User: The target is a BolA family transcriptional regulator from the Erythrobacter/Porphyrobacter group.

Target sequence: MPMTASQIEEAILTALPGARVELTDLAGDDDHWAATVTAPQFAGLSRVAQHKLVYNALGGRMGGVLHALQVTTVVPK

Starting minibinder: QLSALEIFFKGMDKVVKALDVPDEDFSIMLKVKEEGGEPIYYIILIVDGKTYIYDINNDEFYTDYKILQ

Predicted starting complex, target first:
């Protein structure tokens, strides 16, 4: 059973308090989501590390119920 | 025993180093696909309108849109 937009957003906001999440449903056979995440926790991290924080928020769901997630990270000014 | 995330994270580190991608203006998609009854793990790097695909299972890099869809 695929994750809803609300479930994805809630998972990210729980792991990254103060983050802003914008989700887009990328239509296709494999239910694709794109998330643009703005979070203070990204400051001082490489882009790869920023992406890892987002994917860690989904935990075992990434690669399980969630088959595809595109992430764009933004450091708040 | 590695979880899906651990597999993805090792792959992400490899992709970034192998392609020498600038530490800015890129997005990553992690994707798992079933083919022949086995999960196949992809890392899709999107930078400057270009798409690079890393097939973790086969340790292969592609720029072919057909692999994505």
């Amino acid at each position: 059973m695929p994750m809803t937009a609300s479930q994805i957003e809630e998972a990210i906001l729980t792991a990254l308090p103060g983050a802003r999440v914008e989700l887009t449903d990328l239509a296709g056979d494999d239910d694709h989501w794109a998330a643009t995440v703005t979070a203070p926790q990204f400051a001082g991290l490489s882009r790869v590390a920023q992406h890892k924080l987002v994917y860690n928020a989904l935990g075992g769901r990434m690669g399980g119920v969630l088959h595809a997630l595109q992430v764009t990270t933004v450091v708040p000014k | 025993q590695l979880s899906a995330l651990e597999i993805f994270f090792k792959g992400m580190d490899k992709v970034v180093k192998a392609l020498d991608v600038p530490d800015e203006d890129f997005s990553i998609m992690l994707k798992v696909k079933e083919e022949g009854g086995e999960p196949i793990y992809y890392i899709i790097l999107i930078v400057d309108g270009k798409t690079y695909i890393y097939d973790i299972n086969n340790d292969e890099f592609y720029t072919d849109y057909k692999i994505l869809q």

Model: All structures and outcomes here are computed by a structural model, so they are plausible but untested.

User: What does E24K do? The binder's loop residue Glu24 only grazes target Arg47.

Model: Predicted binding is about the same, so the starting design remains the incumbent. Lys24 also grazes Arg47, while binder Asp23 loses its contact with Ser46 and hydrogen bond to Arg47. Charge at this peripheral position seems to matter little.

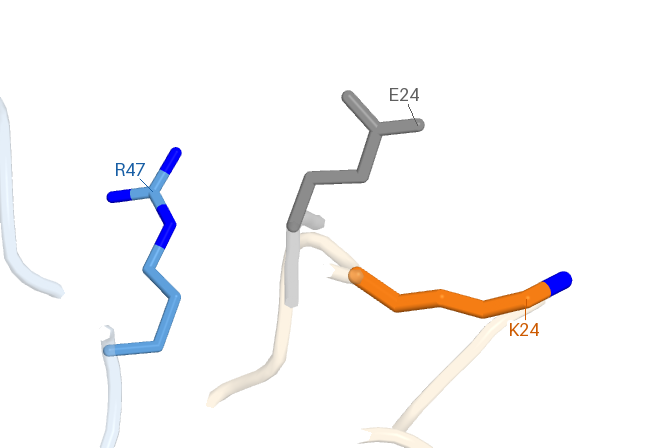
E24K beside Arg47, with the old side chain gray, the new one orange and target residues blue. Only one of the repeated predictions is pictured each time, with dashes for its possible hydrogen bonds; the text follows the consensus of the predictions, so the two can differ.

User: And L5Y/L30H? Leu5 in the first helix and Leu30 in the first strand both touch target Tyr55 and Met62; Leu5 also meets Gly59.

Model: This variant is predicted to diminish binding and is dropped. Tyr5 leaves Tyr55 and Met62 and hydrogen-bonds to Asn56. His30 keeps its predecessor's contacts and adds a bond to the Leu66 backbone. Polar groups may suit this hydrophobic patch poorly, though either change could be responsible.

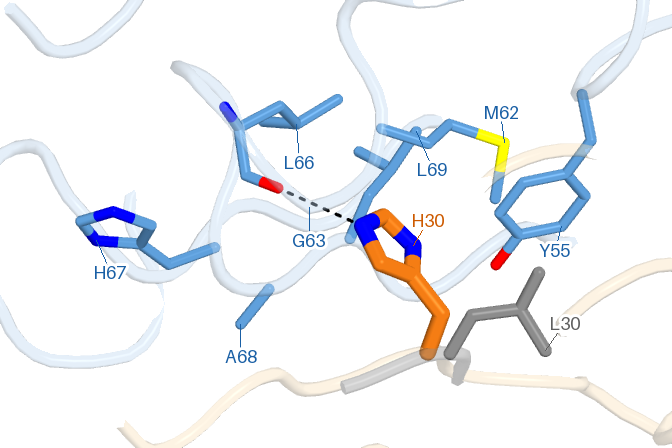
L30H with target Tyr55, Met62, Leu66 and Leu69.

User: What about F8I/E24K? Helix residue Phe8 rests on target Met62, and Glu24 brushes Arg47.

Model: It ties with the incumbent by the score and is not kept. Ile8 has no lasting target contact, Lys24 still brushes Arg47, and binder Leu5 leaves Tyr55 and Met62. The contacts don't explain why these losses are tolerated.

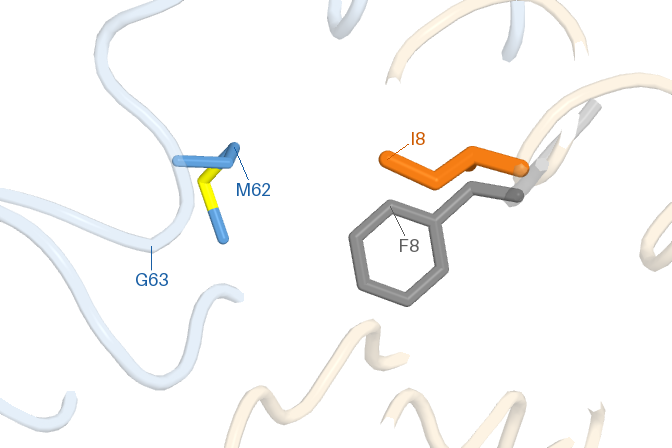
F8I with target Met62 and Gly63.

User: How does D23E fare? Loop residue Asp23 touches target Ser46 and Arg47, hydrogen-bonding to the latter's backbone.

Model: Predicted binding holds steady, and the incumbent stays. Glu23 preserves those contacts and adds a bond from its own backbone to Arg47. The longer acid probably does much the same job.

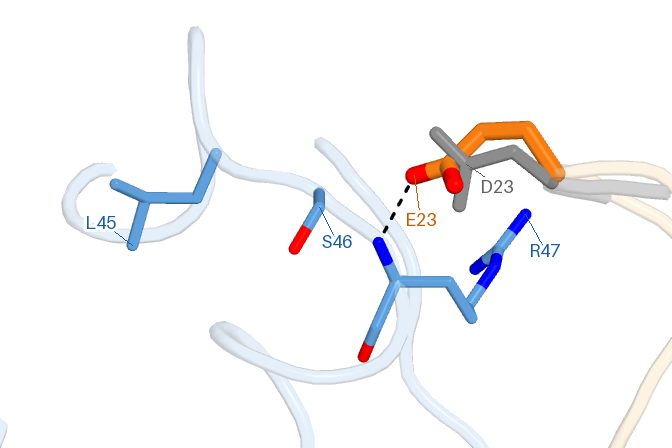
D23E with target Leu45, Ser46 and Arg47.

User: And D23S/E24Q, replacing both of those acids near target Arg47?

Model: The variant is an equivalent predicted binder and is set aside. Ser23 has no persistent target contact, and Gln24 only skims Arg47, suggesting that Asp23's contacts are dispensable.

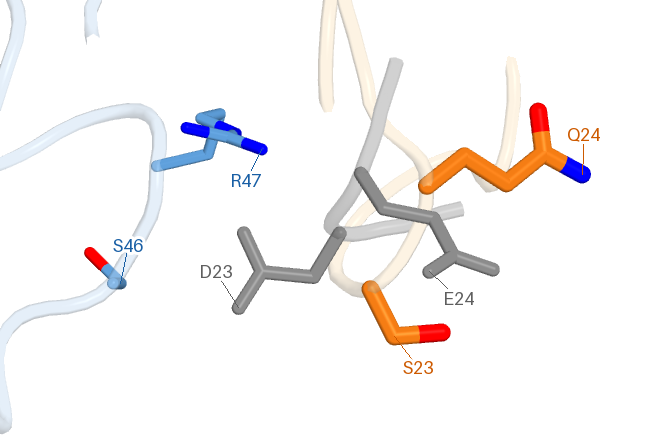
D23S/E24Q with target Ser46 and Arg47.

User: What happens with F8R, at the ring lying on target Met62?

Model: Predicted binding is weaker, so Phe8 stays. Arg8 hardly reaches Gly59 and Met62, and binder Leu5 loses its packing. Binder Glu34 gains hydrogen bonds to Gly64 and His67, but these apparently cannot make up for lost hydrophobic contact.

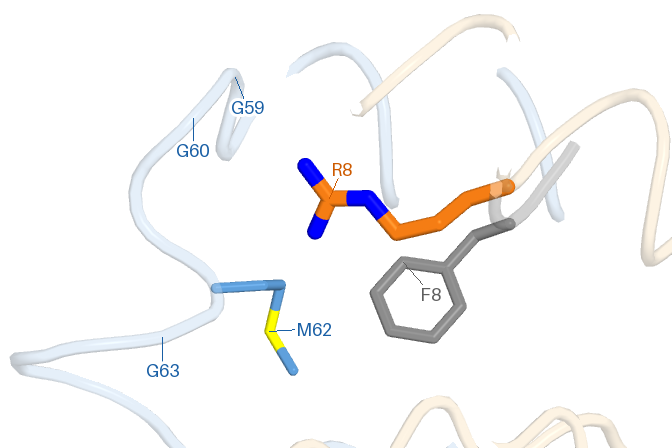
F8R with target Gly59, Met62 and Gly63.

User: What about M29L? Strand residue Met29 lies against target Leu69 and Gln70.

Model: The score is essentially unmoved, and Met29 is retained. Leu29 touches the same residues plus Ala68, so either hydrophobic side chain seems adequate.

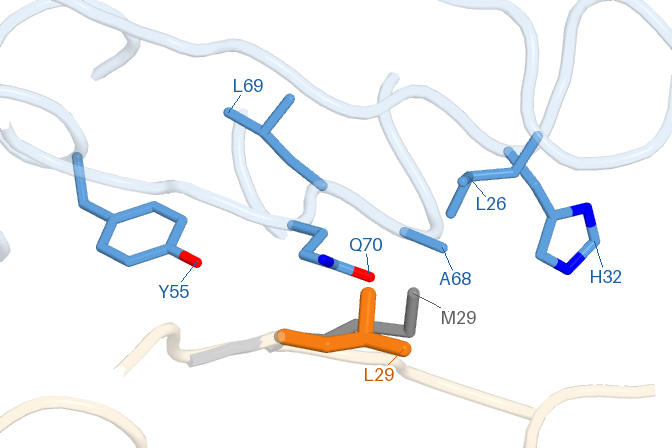
M29L with target Ala68, Leu69 and Gln70.

User: And F26I/I46T? Loop residue Phe26 contacts target Arg47, Val48 and His51, while Ile46 in the second strand touches Gln70.

Model: This is predicted to leave binding about unchanged, so the incumbent stands. Ile26 loses Val48 and Thr46 loses Gln70. Binder Ser27 gains hydrogen bonds to Gln70 and the Val71 backbone, which may offset the reduced packing.

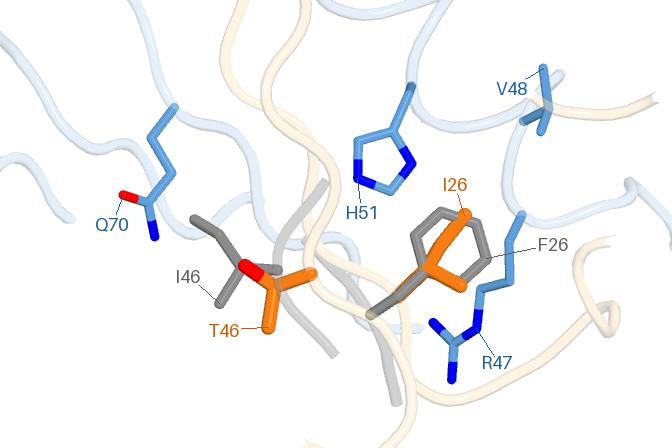
F26I/I46T with target Arg47, Val48, His51 and Gln70.

User: What of E24M/D25F? Both loop acids make only glancing contact with target Arg47.

Model: It is neither superior nor inferior by the score, and is not adopted. The Met24 backbone hydrogen-bonds to Arg47, and Phe25 settles against Thr72. Extra hydrophobic surface at this edge seems to bring no net gain.

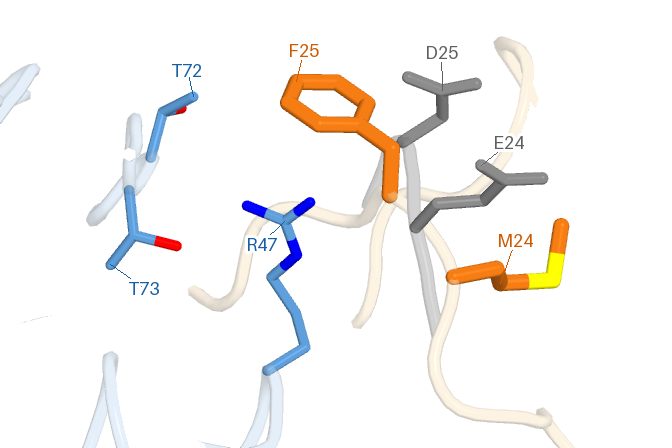
E24M/D25F with target Arg47, Thr72 and Thr73.

User: And E24Q/V32H? Glu24 skims target Arg47; strand residue Val32 touches Gly63 and His67 and pairs with the His67 backbone.

Model: Predicted binding is comparable, leaving the incumbent in place. Gln24 stays marginal. His32 keeps valine's contacts and adds hydrogen bonds to the Gly64 and Leu66 backbones, which may only repay the cost of shedding water.

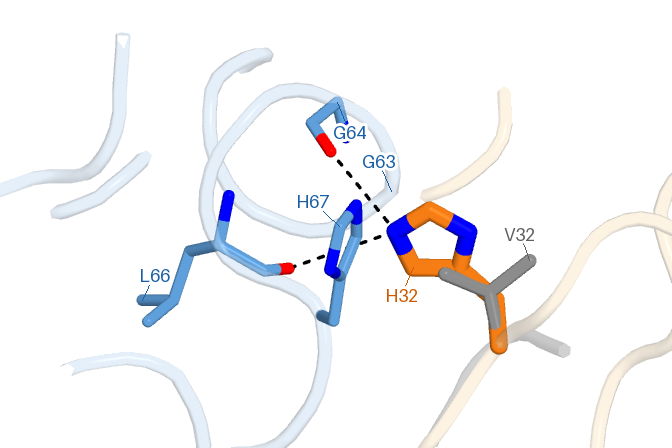
V32H with target Gly63, Gly64, Leu66 and His67.

User: What does F9L/L30A do? Helix residue Phe9 touches target Lys52, Tyr55 and Asn56. Leu30 touches Tyr55 and Met62, with its backbone bonded to Tyr55 and Leu69.

Model: The pair is predicted to boost binding and becomes the incumbent. Leu9 touches only Lys52. Ala30 keeps its backbone bonds and Tyr55 packing, but both it and binder Leu5 lose Met62. Smaller side chains may ease crowding around Tyr55, although the contacts alone don't explain the gain and neither change is isolated.

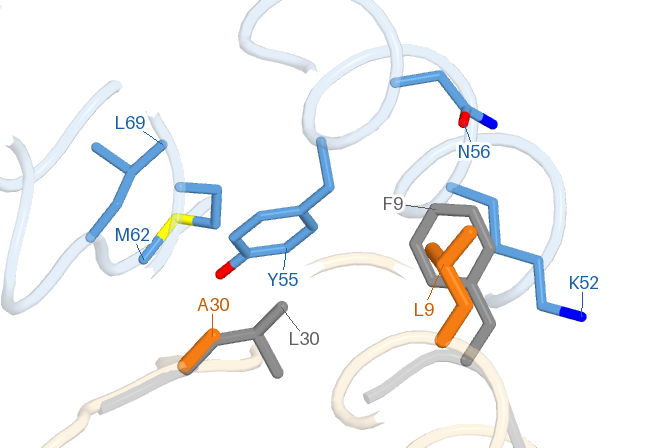
F9L/L30A with target Lys52, Tyr55, Asn56, Met62 and Leu69.

User: With those carried forward, what about F8I, where Phe8 touches target Met62?

Model: It is a poorer predicted binder and is discarded. Ile8 still meets Met62, but the helix appears to shift: binder Leu5 gains Asn56, Met12 gains Val48 and His51, and Ala4 loses Gly63. Binder Val32 also stops packing against His67. Ile8 was tolerated earlier alongside E24K, so the ring may matter more now that positions 5 and 30 no longer cover Met62.

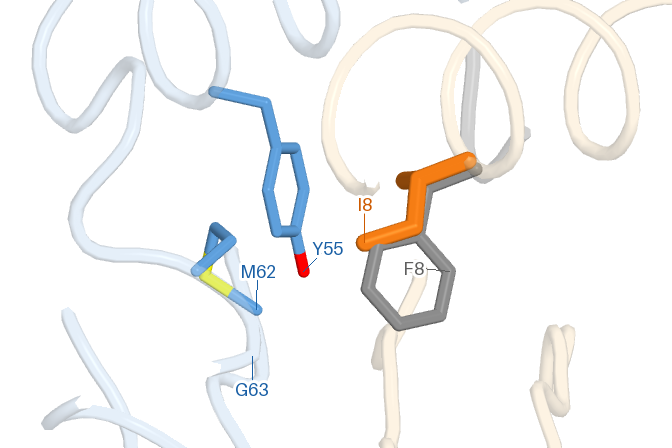
F8I with target Tyr55, Met62 and Gly63.

User: And V32H/I46N? Val32 sits against target Gly63 and His67, and Ile46 against Gln70.

Model: These are predicted to destabilize the complex, so neither is kept. His32 retains its contacts and bonds to the Gly63 backbone, Asn46 scarcely reaches Gln70, and binder Ser27 loses its hydrogen bond to Thr72. A looser strand is plausible, but histidine at 32 and a polar residue at 46 each appeared in neutral variants, so the cause is uncertain.

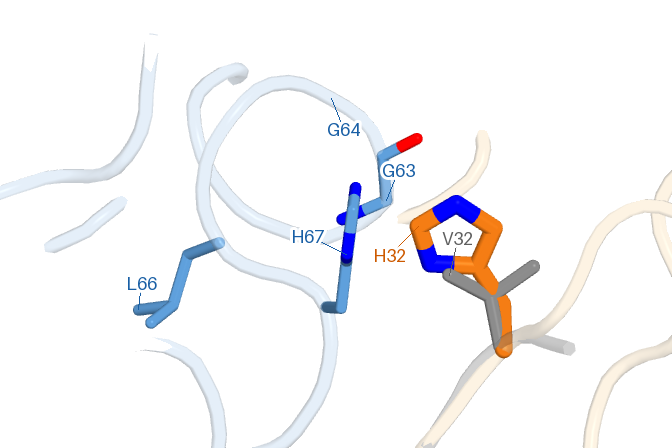
V32H with target Gly63, Gly64, Leu66 and His67.

User: How about L5A/I28L? Leu5 contacts target Tyr55 and Gly59. Strand residue Ile28 touches His51, with backbone bonds to Tyr55 and Val71.

Model: The variant is inferior by the score, and the incumbent holds. Ala5 only brushes Gly59 and Met62, Leu28 reproduces isoleucine's contacts, and binder Ala30 gains Met62. Lost packing at position 5 is a likely cause, though leucine's lower strand propensity could contribute.

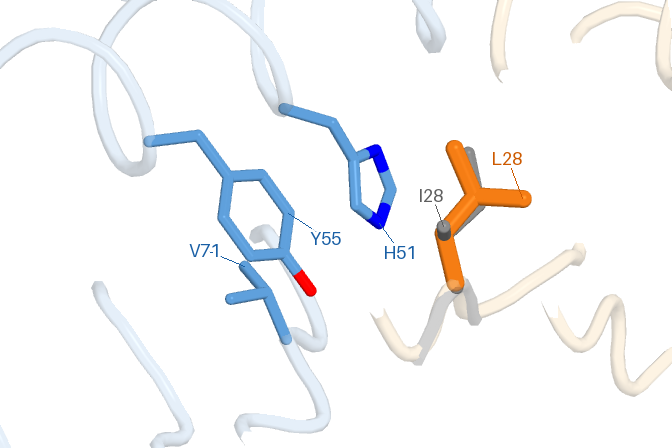
I28L with target His51, Tyr55 and Val71.

User: And A4I/F8Y? In the helix, Ala4 touches target Gly63 and Phe8 touches Met62.

Model: Predicted binding weakens, and both are dropped. Each new residue keeps the same partner, while binder Leu5 gains Asn56. Extra bulk or the tyrosine hydroxyl may fit poorly here, but the contacts don't settle it.

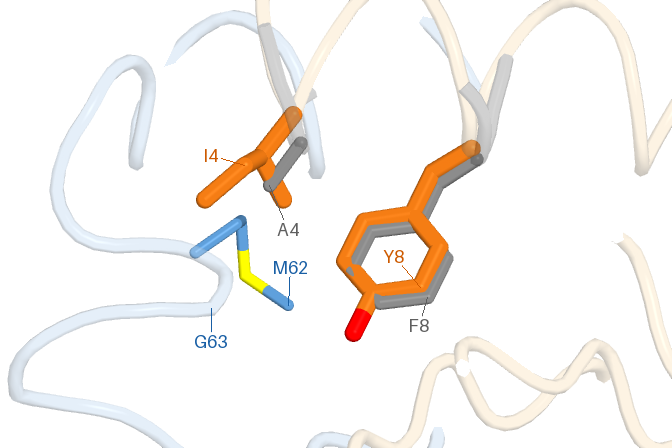
A4I/F8Y with target Met62 and Gly63.

User: What about F8I/K66R? Phe8 leans on target Met62; the binder's loop residue Lys66 has no stable target contact.

Model: This is predicted to diminish binding, so the incumbent remains. Arg66 makes no stable contact either, and the interface rearranges as with F8I alone, pointing to Ile8 as the cause.

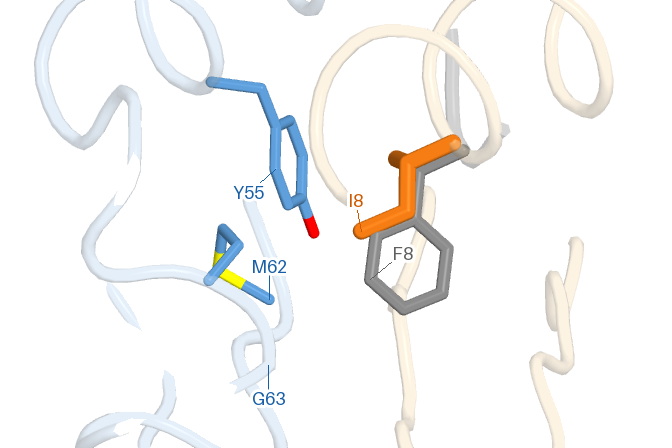
F8I with target Tyr55, Met62 and Gly63.

User: And P22E? Loop residue Pro22 has no lasting contact with the target.

Model: Predicted binding is stronger, making this the incumbent. Glu22 only grazes target Arg47, while binder Asp23 loses its Ser46 contact and its bond to the Arg47 backbone. Replacing proline may free the loop, or the added acid may attract Arg47 from a distance; direct contacts explain little.

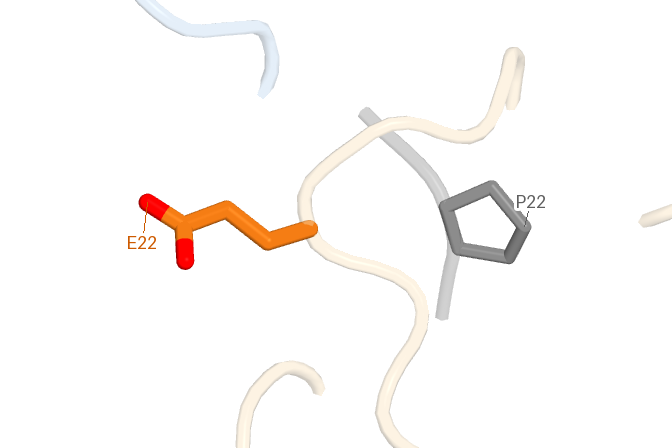
P22E, with the old binder laid onto the new pose and no target residue close enough to draw.

User: With Glu22 in place, what does F8I do at the target Met62 contact?

Model: It is predicted to destabilize the complex, and Phe8 stays. Ile8 touches Met62, but binder Ala4 again loses Gly63 and Val32 its His67 packing, as Leu5 and Met12 gain partners. The shorter, branched side chain probably seats the helix less well.

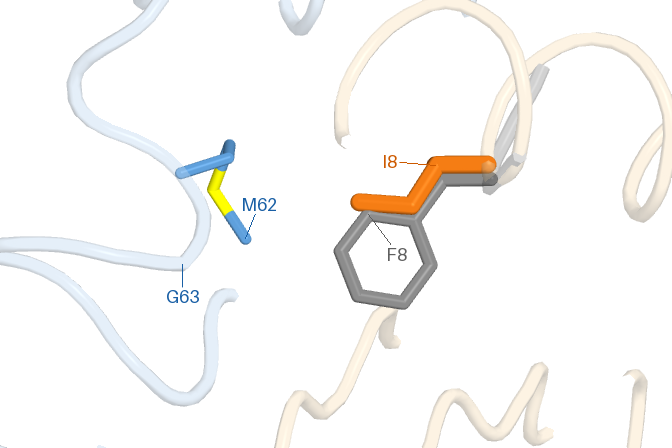
F8I with target Met62 and Gly63.

User: Which design is best overall?

Model: The one carrying F9L/P22E/L30A, a far better predicted binder than the start, with a confidently modelled interface.

Final sequence: QLSALEIFLKGMDKVVKALDVEDEDFSIMAKVKEEGGEPIYYIILIVDGKTYIYDINNDEFYTDYKILQ

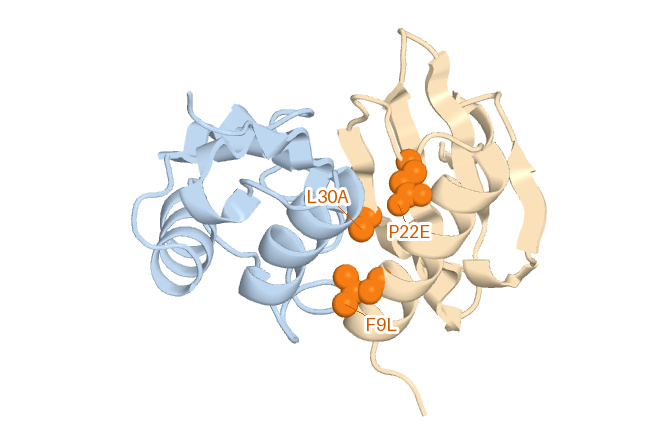
The final complex, with the target pale blue, the binder pale orange and changed side chains as orange spheres.

User: What does this target want from a binder?

Model: The predictions favor a strand and a helix meeting around target Tyr55. Binder positions 28, 30 and 32 pair through their backbones with target Val71, Leu69 and His67, while Ser27 hydrogen-bonds to Thr72 and position 29 accepts methionine or leucine.

On the helix, they favor phenylalanine at 8 against target Met62 and leucine at 5 against Tyr55, with the compact combination of Leu9 and Ala30 nearby. Binder Met12, Val16 and Asp13, which forms a salt bridge with target Lys52, are present throughout but never varied.

In the loop, glutamate is favored over proline at 22. Binder Phe26 covers target Val48 and His51, and Asp25 forms a salt bridge with Arg47 in the final model, though positions 23 to 26 tolerated substitutions in the starting design.

The predictions argue against arginine at 8, or isoleucine there once Leu9 and Ala30 are present. Variants that shrink position 5, or add bulk or polar groups near target Tyr55 and Met62, also fare poorly, and extra hydrogen bonds alone are no sign of stronger predicted binding.